Engineer: The target is a DUF1488 domain-containing protein from Bradyrhizobium, and the site is a patch of loops and strands.

Target sequence: MFLTYAGRASATRRAQTQTAKRPARGTCNLIGLTMIDFPNHSRSYDRTRHAVRFWGHDSAIEASFFIDEDALKRLQPGTHSSESGFLIAFDSNRDLICAAAAKKYVRGSRGSYDLLAGDF

The starting 70-residue minibinder: MERVTDEDLREGRRKLERFRRESGVSEAAYRFALRFLEHQMRQYLADPERQGNYADENVDYARRIARAAA

Computed backbone of the complex, before any changes:
């Protein structure tokens, strides 16, 4: 789905993304209205970027996403400021993080995206 | 902390071939999914940032790609 809220999501539009944001408990992006899926639970902490990297798939095309430490602390107050602490915060909030990533994703725009505290 | 290995790729190929036989997806759909699987697994083999063994999730998604292309 594109980024501006303008219309009704349609199950027949594989490329449509932006307006039907419903968080799903326990699983990521189960709504079926996003242009990108997160089928792989792989993630890594990037010390240089101060972020957790994860990957989404638009069919066979992969995109990278980085969620910064401040966003993780907003999602999970009290997160320990360490690699393991941020990975735990990521894993505990994966569904919400993937939903935000799907909202930001624009097909063909770029290969990587940043999620900041303001995205939550 | 285990990473994807060459054996995981070989097993993934075998699983996808079994899926082709069992599901009846077209040869074209199977080949497309296989190219995806091989590419994806090689990224995990080559990139130390991709820690953890997520080979089965890559195979599951390859099957989904094959069904969508069928």
């Amino acid at each position: 789905m594109f980024l501006t809220y303008a219309g009704r999501a349609s199950a027949t539009r594989r490329a449509q993304t932006q307006t039907a944001k419903r968080p799903a408990r326990g699983t990521c992006n189960l709504i079926g209205l996003t242009m990108i899926d997160f089928p792989n639970h792989s993630r890594s902490y990037d010390r240089t970027r101060h972020a957790v990297r994860f990957w989404g798939h638009d069919s066979a095309i992969e995109a990278s996403f980085f969620i910064d430490e401040d966003a993780l602390k907003r999602l999970q107050p009290g997160t320990h400021s360490s690699e393991s602490g941020f990975l735990i915060a990521f894993d505990s909030n994966r569904d919400l993080i993937c939903a935000a990533a799907a909202k930001k994703y624009v097909r063909g725009s770029r290969g990587s995206y940043d999620l900041l505290a303001g995205d939550f | 902390m285990e990473r994807v290995t060459d054996e995981d790729l070989r097993e993934g190929r075998r699983k996808l071939e079994r899926f082709r036989r069992e599901s009846g997806v077209s040869e074209a759909a199977y080949r497309f999914a296989l190219r995806f699987l091989e590419h994806q697994m090689r990224q995990y083999l080559a990139d130390p940032e991709r820690q953890g063994n997520y080979a089965d999730e890559n195979v599951d998604y390859a099957r989904r790609i094959a069904r969508a292309a069928a």

Analyst: The structures and outcomes here are computed, not measured, and real binding may differ. Each variant is built on and compared with the reference, the best design so far.

Engineer: Verdict on E57D+N58L in the binder?

Analyst: Detrimental, by prediction. In helix 3, an acid shortens and an amide turns hydrophobic. Neither the start nor this variant docks reliably, so contacts can't explain the drop.

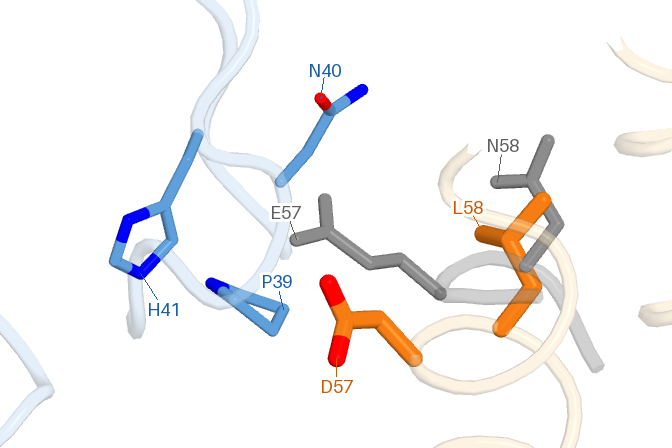
E57D+N58L, with old side chains gray, new ones orange, and target P39, N40 and H41 blue. In every panel, a dashed line is a polar contact in that particular model; a bond that most other predictions lack is treated as absent in the text.

Engineer: I'm thinking about R50P. Worth it?

Analyst: Probably not; binding is predicted to fall. Proline removes a positive charge and restricts the binder's loop, but with placement still uncertain, so is the cause.

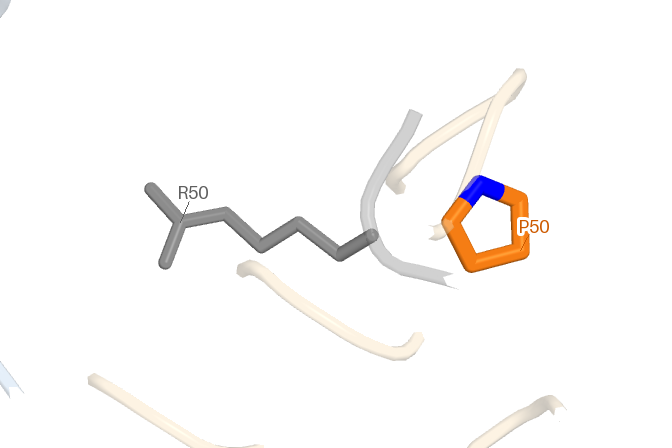
R50P, with no target residue close enough to draw.

Engineer: Does E49T+N58L reduce binding?

Analyst: Yes, a reduction is predicted. The loop loses an acid and helix 3 gains a leucine, with no dependable interface to interpret.

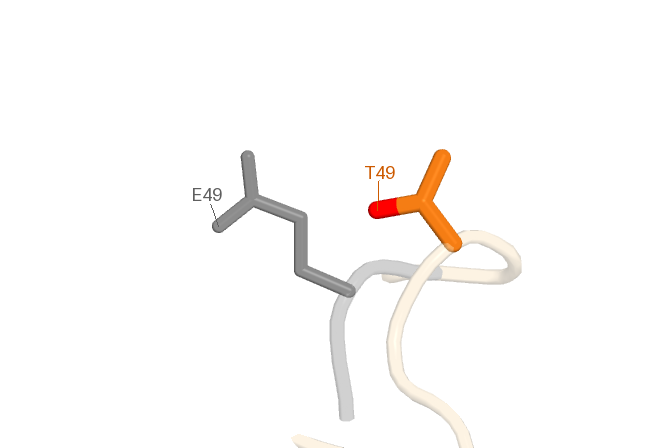
E49T, with no target residue within drawing range.

Engineer: Is the I65V variant a stronger binder?

Analyst: No, it's modelled as weaker. Valine trims a carbon from this helix 3 side chain, and docking remains unresolved.

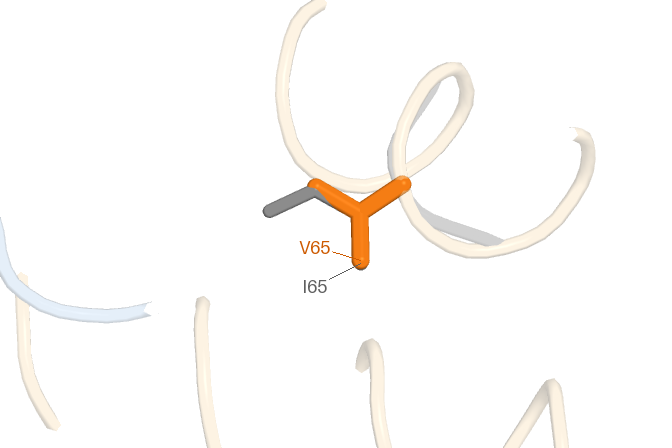
I65V, with no target residue near enough to show.

Engineer: How would binding shift with N58F?

Analyst: It's expected to weaken. An aromatic ring replaces the helix 3 amide without settling the binder onto the target. The start remains the reference.

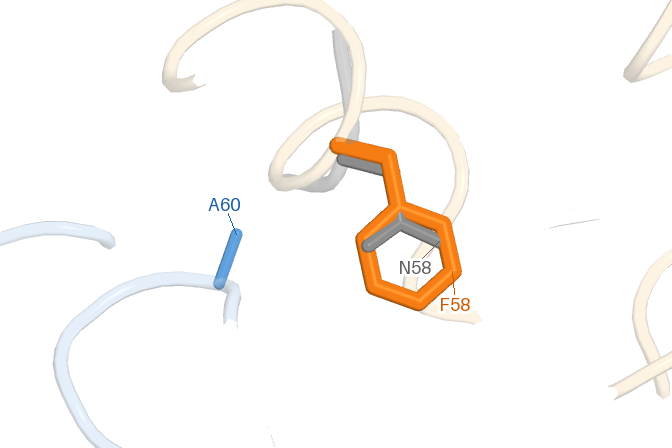
N58F with target A60.

Engineer: Would N53G compromise the binder's hold?

Analyst: Unlikely; the predicted hold tightens. The binder now docks in a defined position, with its loop residue G53 just grazing target N40 and S42. So little contact suggests that glycine helps by permitting a backbone turn or making room. This becomes the reference.

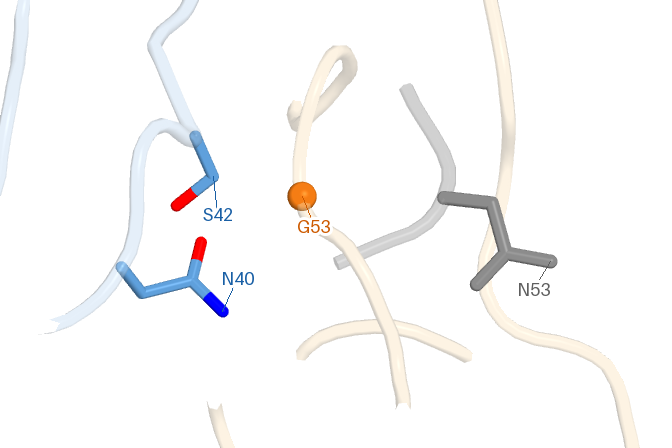
N53G with target N40 and S42.

Engineer: Verdict on E49S+G52A+A68L?

Analyst: Strongly detrimental in the prediction, with reliable docking lost. In the reference, binder E49 makes a backbone hydrogen bond with target S44, binder G52 skims target H41, S42 and R43, and binder A68 has no lasting contact. Alanine may crowd the loop, but the mutations aren't separated.

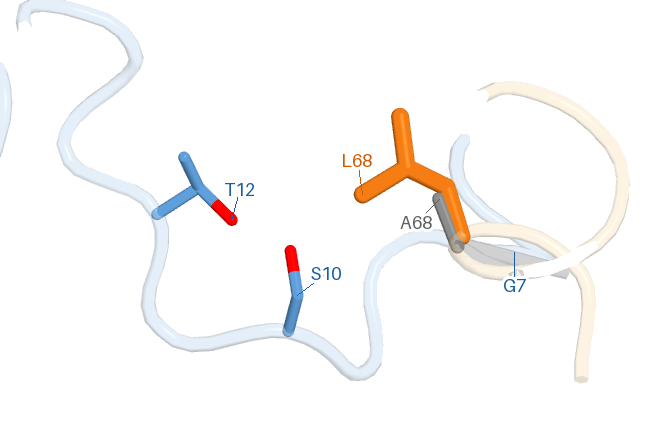
A68L with target G7, S10 and T12.

Engineer: Is Y61T worth making?

Analyst: Probably not; predicted binding falls sharply. From helix 3, Y61 rests against target P39, H57 and S59 and hydrogen-bonds to the S59 backbone. Threonine presumably can't span that surface, and the binder loses its defined position.

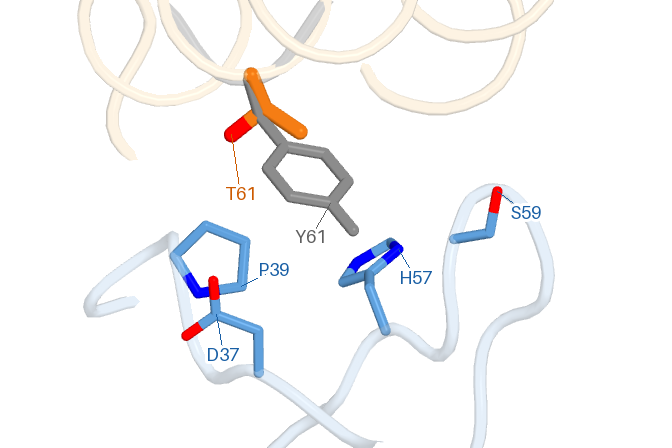
Y61T with target D37, P39, H57 and S59.

Engineer: Does Y44E+E49D+Q51D reduce binding?

Analyst: Yes, a large loss is predicted, and placement becomes uncertain. Helix 2's Y44 packs against and hydrogen-bonds to target N40 and S42, while the loop's E49 and Q51 make backbone hydrogen bonds with target S44 and R43, respectively. Losing the ring while clustering acids may be responsible.

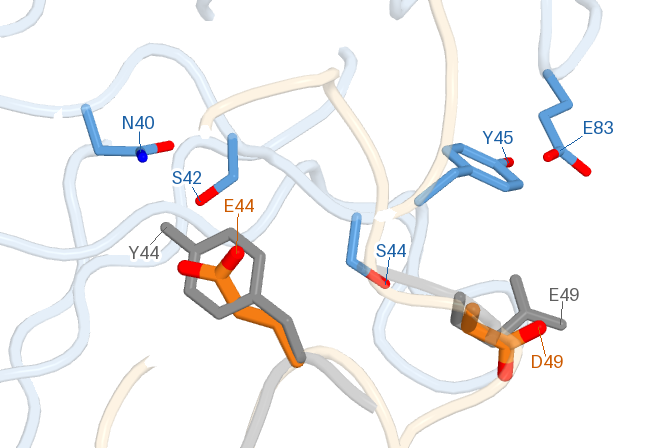
Y44E+E49D with target N40, S42, S44 and E83.

Engineer: Is Q43R+A68Y a stronger binder?

Analyst: No, it's modelled as much weaker and doesn't dock convincingly. Binder Q43, in helix 2, only brushes target E62, and binder A68 has no steady partner, so lost contacts explain little. Added bulk at 68 is one possibility, as with A68L.

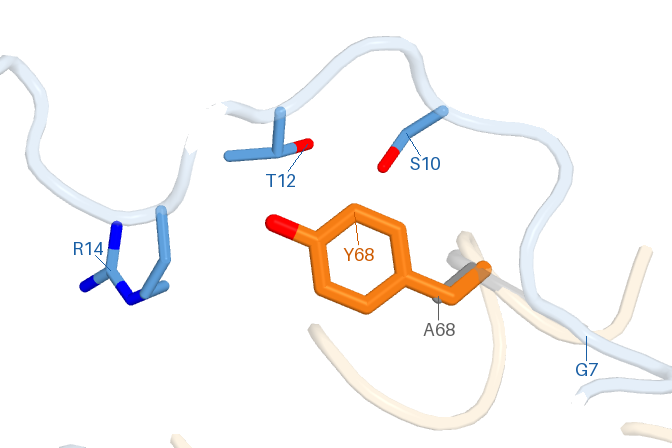
A68Y with target G7, S10, T12 and R14.

Engineer: How would binding shift with G53Q?

Analyst: It's expected to weaken greatly. Glycine's light touch on target N40 and S42 gives way to uncertain docking. Glutamine and asparagine both fare poorly here, suggesting the loop needs glycine's small size or flexibility.

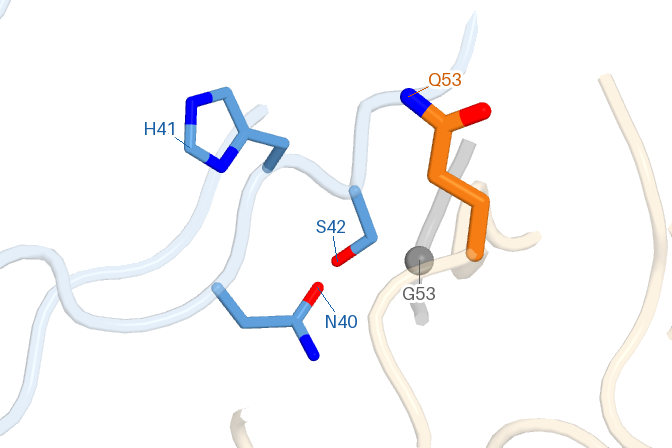
G53Q with target N40, H41 and S42.

Engineer: Would D6E+Y44E+E57V compromise the hold?

Analyst: Yes, the predicted hold loosens. Binder position 6, in helix 1, stays out of contact. Binder E44 keeps only the tyrosine's hydrogen bond to target N40. Binder V57 lies against target P39 and N40 but can't make glutamate's hydrogen bonds to target N40 and H41. Elsewhere, binder Y61 gains a bond to target H57's backbone, while binder Q40 and Y54 lose theirs to target E62 and N40. The polar losses plausibly outweigh the gains.

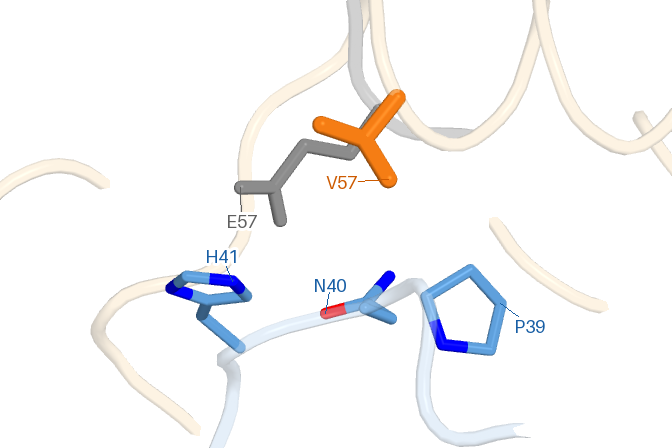
E57V with target P39, N40 and H41.

Engineer: Verdict on Q43R+E49D+I65L?

Analyst: Beneficial, by prediction. The binder shifts, and its R43 forms a salt bridge with target E62, which glutamine hardly reaches. Binder D49 gives up the backbone bond with target S44, but also glutamate's closeness to the like-charged target E83. Binder L65 covers target S59 and A60, where isoleucine meets only A60. Any of these could help, and all enter the reference.

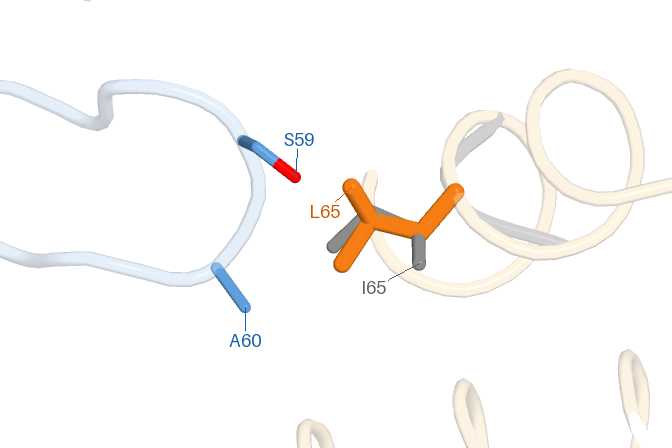
I65L with target S59 and A60.

Engineer: I'm considering D8I+Y54L+Y61N. Worth it?

Analyst: Probably not; a steep fall is predicted, with no reliable docking. Binder D8 has no steady contact and binder Y54 only grazes target N40. Removing Y61's ring from target P39, H57 and S59 is the likeliest cause, given Y61T.

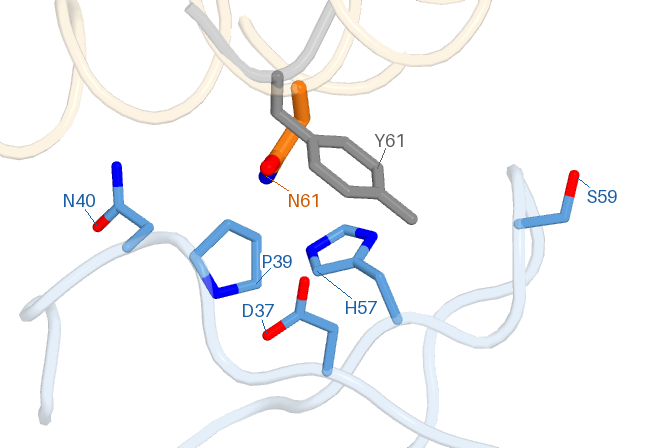
Y61N with target P39, H57 and S59.

Engineer: Does Y44F+Q51D reduce binding?

Analyst: No, predicted binding rises greatly. Binder F44 still leans on target S42 but lacks tyrosine's hydrogen bonds, and position 51's backbone bond moves from target R43 to S42. The binder resettles: its D49 packs against target S44 and its Y54 against target H41 and S42, though its R50 loses a hydrogen bond to target S42. A snugger loop may explain the gain. Neither mutation is isolated, and both join the reference.

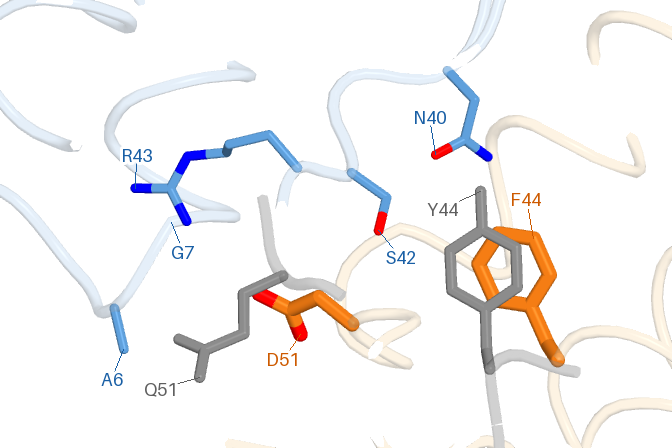
Y44F+Q51D with target N40, S42 and R43.

Engineer: Is F36M+D49E+L65A a stronger binder?

Analyst: No, it's modelled as far weaker, without a settled position. In the reference, helix 2's F36 covers target H57 and A60, binder L65 covers target S59 and A60, and binder D49 meets target S44. Thinner hydrophobic packing around target A60 may be the cost, though the longer acid could contribute.

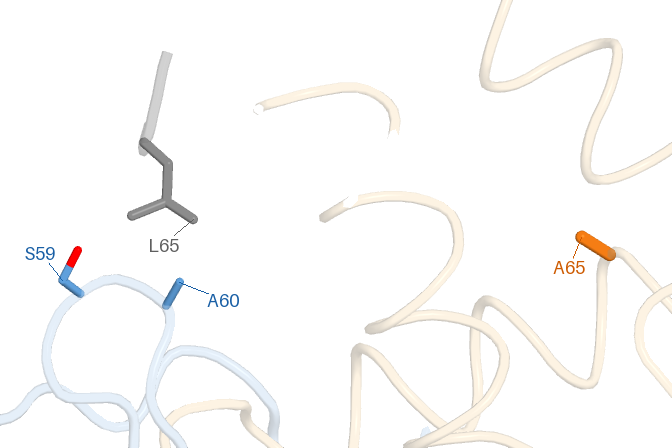
L65A with target S59 and A60.

Engineer: How would binding shift if the binder took on R43Q?

Analyst: It's expected to weaken substantially. The salt bridge with target E62 dwindles to a glancing contact. The binder moves, and its D49 and Y54 lose their packing on the target. This lone mutation suggests that the charge pair helps position the loop too.

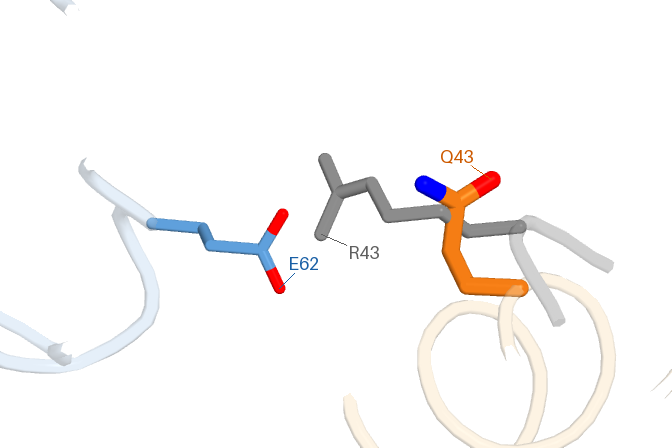
R43Q with target E62.

Engineer: Would R43K+R50L+N58Q compromise the hold?

Analyst: Yes, severely in the prediction, leaving docking unresolved. Binder R43 and R50 both form salt bridges with target E62, and R50 also lies against target W55. Binder N58 hydrogen-bonds to target N40. Lysine keeps the charge with less reach, leucine removes it, and glutamine lengthens the amide, so each could contribute.

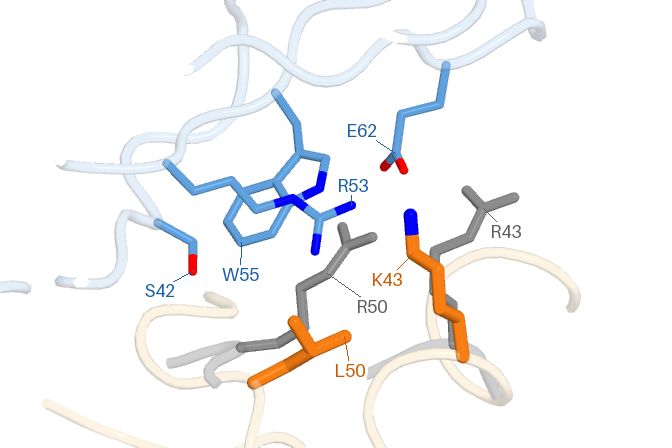
R43K+R50L with target S42, R53, W55 and E62.

Engineer: Verdict on G53N+Y54Q+E57S?

Analyst: Highly detrimental, as modelled, with no dependable placement. It removes the loop's glycine, the Y54 ring that rests on target H41 and S42, and the E57 side chain that hydrogen-bonds to target H41. Loop shape and direct contact may both suffer, and the reference stands.

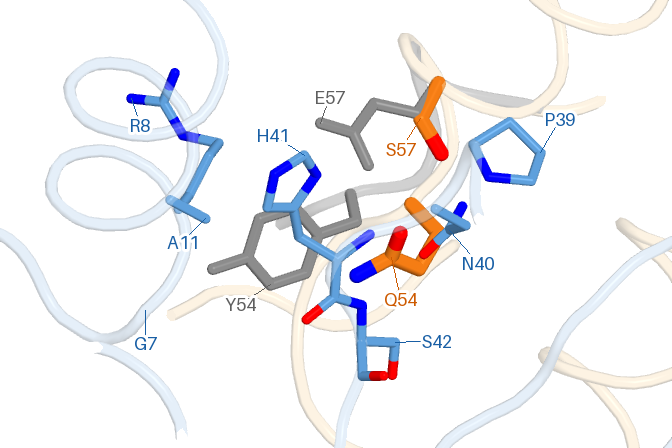
Y54Q+E57S with target P39, N40, H41 and S42.

Engineer: Which design comes out best overall?

Analyst: The one carrying Q43R+Y44F+E49D+Q51D+N53G+I65L. It has a confidently modelled interface and is predicted to bind far better than the start.

Its sequence: MERVTDEDLREGRRKLERFRRESGVSEAAYRFALRFLEHQMRRFLADPDRDGGYADENVDYARRLARAAA

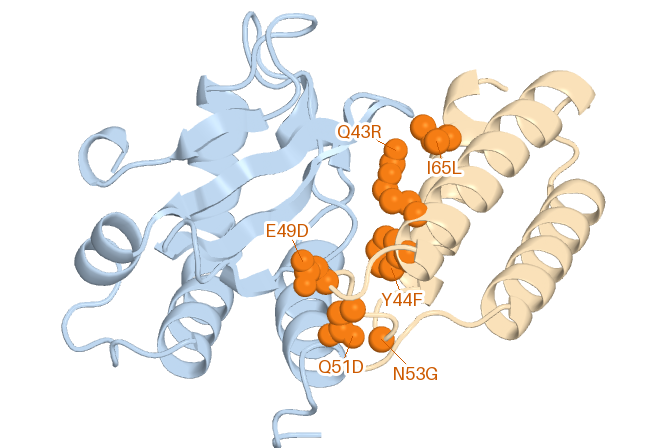
The final complex, with the target pale blue, the binder pale orange, and side chains that differ from the start as orange spheres.

Engineer: So what does this target want from a binder?

Analyst: The predictions favor arginines at binder 43 and 50 to pair with target E62, with binder Q40 hydrogen-bonding to target H57 and E62. They favor large hydrophobic side chains, binder F32, F36, Y61 and L65, over the patch formed by target P39, H57, S59 and A60. Binder R64 adds a salt bridge to target D37.

Along target N40 to S42, they favor aromatic packing from binder F44 and Y54 and hydrogen bonds from binder E57 and N58. The preferred binder loop has glycine at 53 and aspartates at 49 and 51.

Single mutations give the clearest support for binder R43, G53 and Y61; the rest relies mostly on contacts and combined mutations. The predictions argue against neutralizing binder 43, adding a side chain at 53 or removing the ring at 61, and more tentatively against shrinking 65, losing the acid at 57 or adding bulk at 68.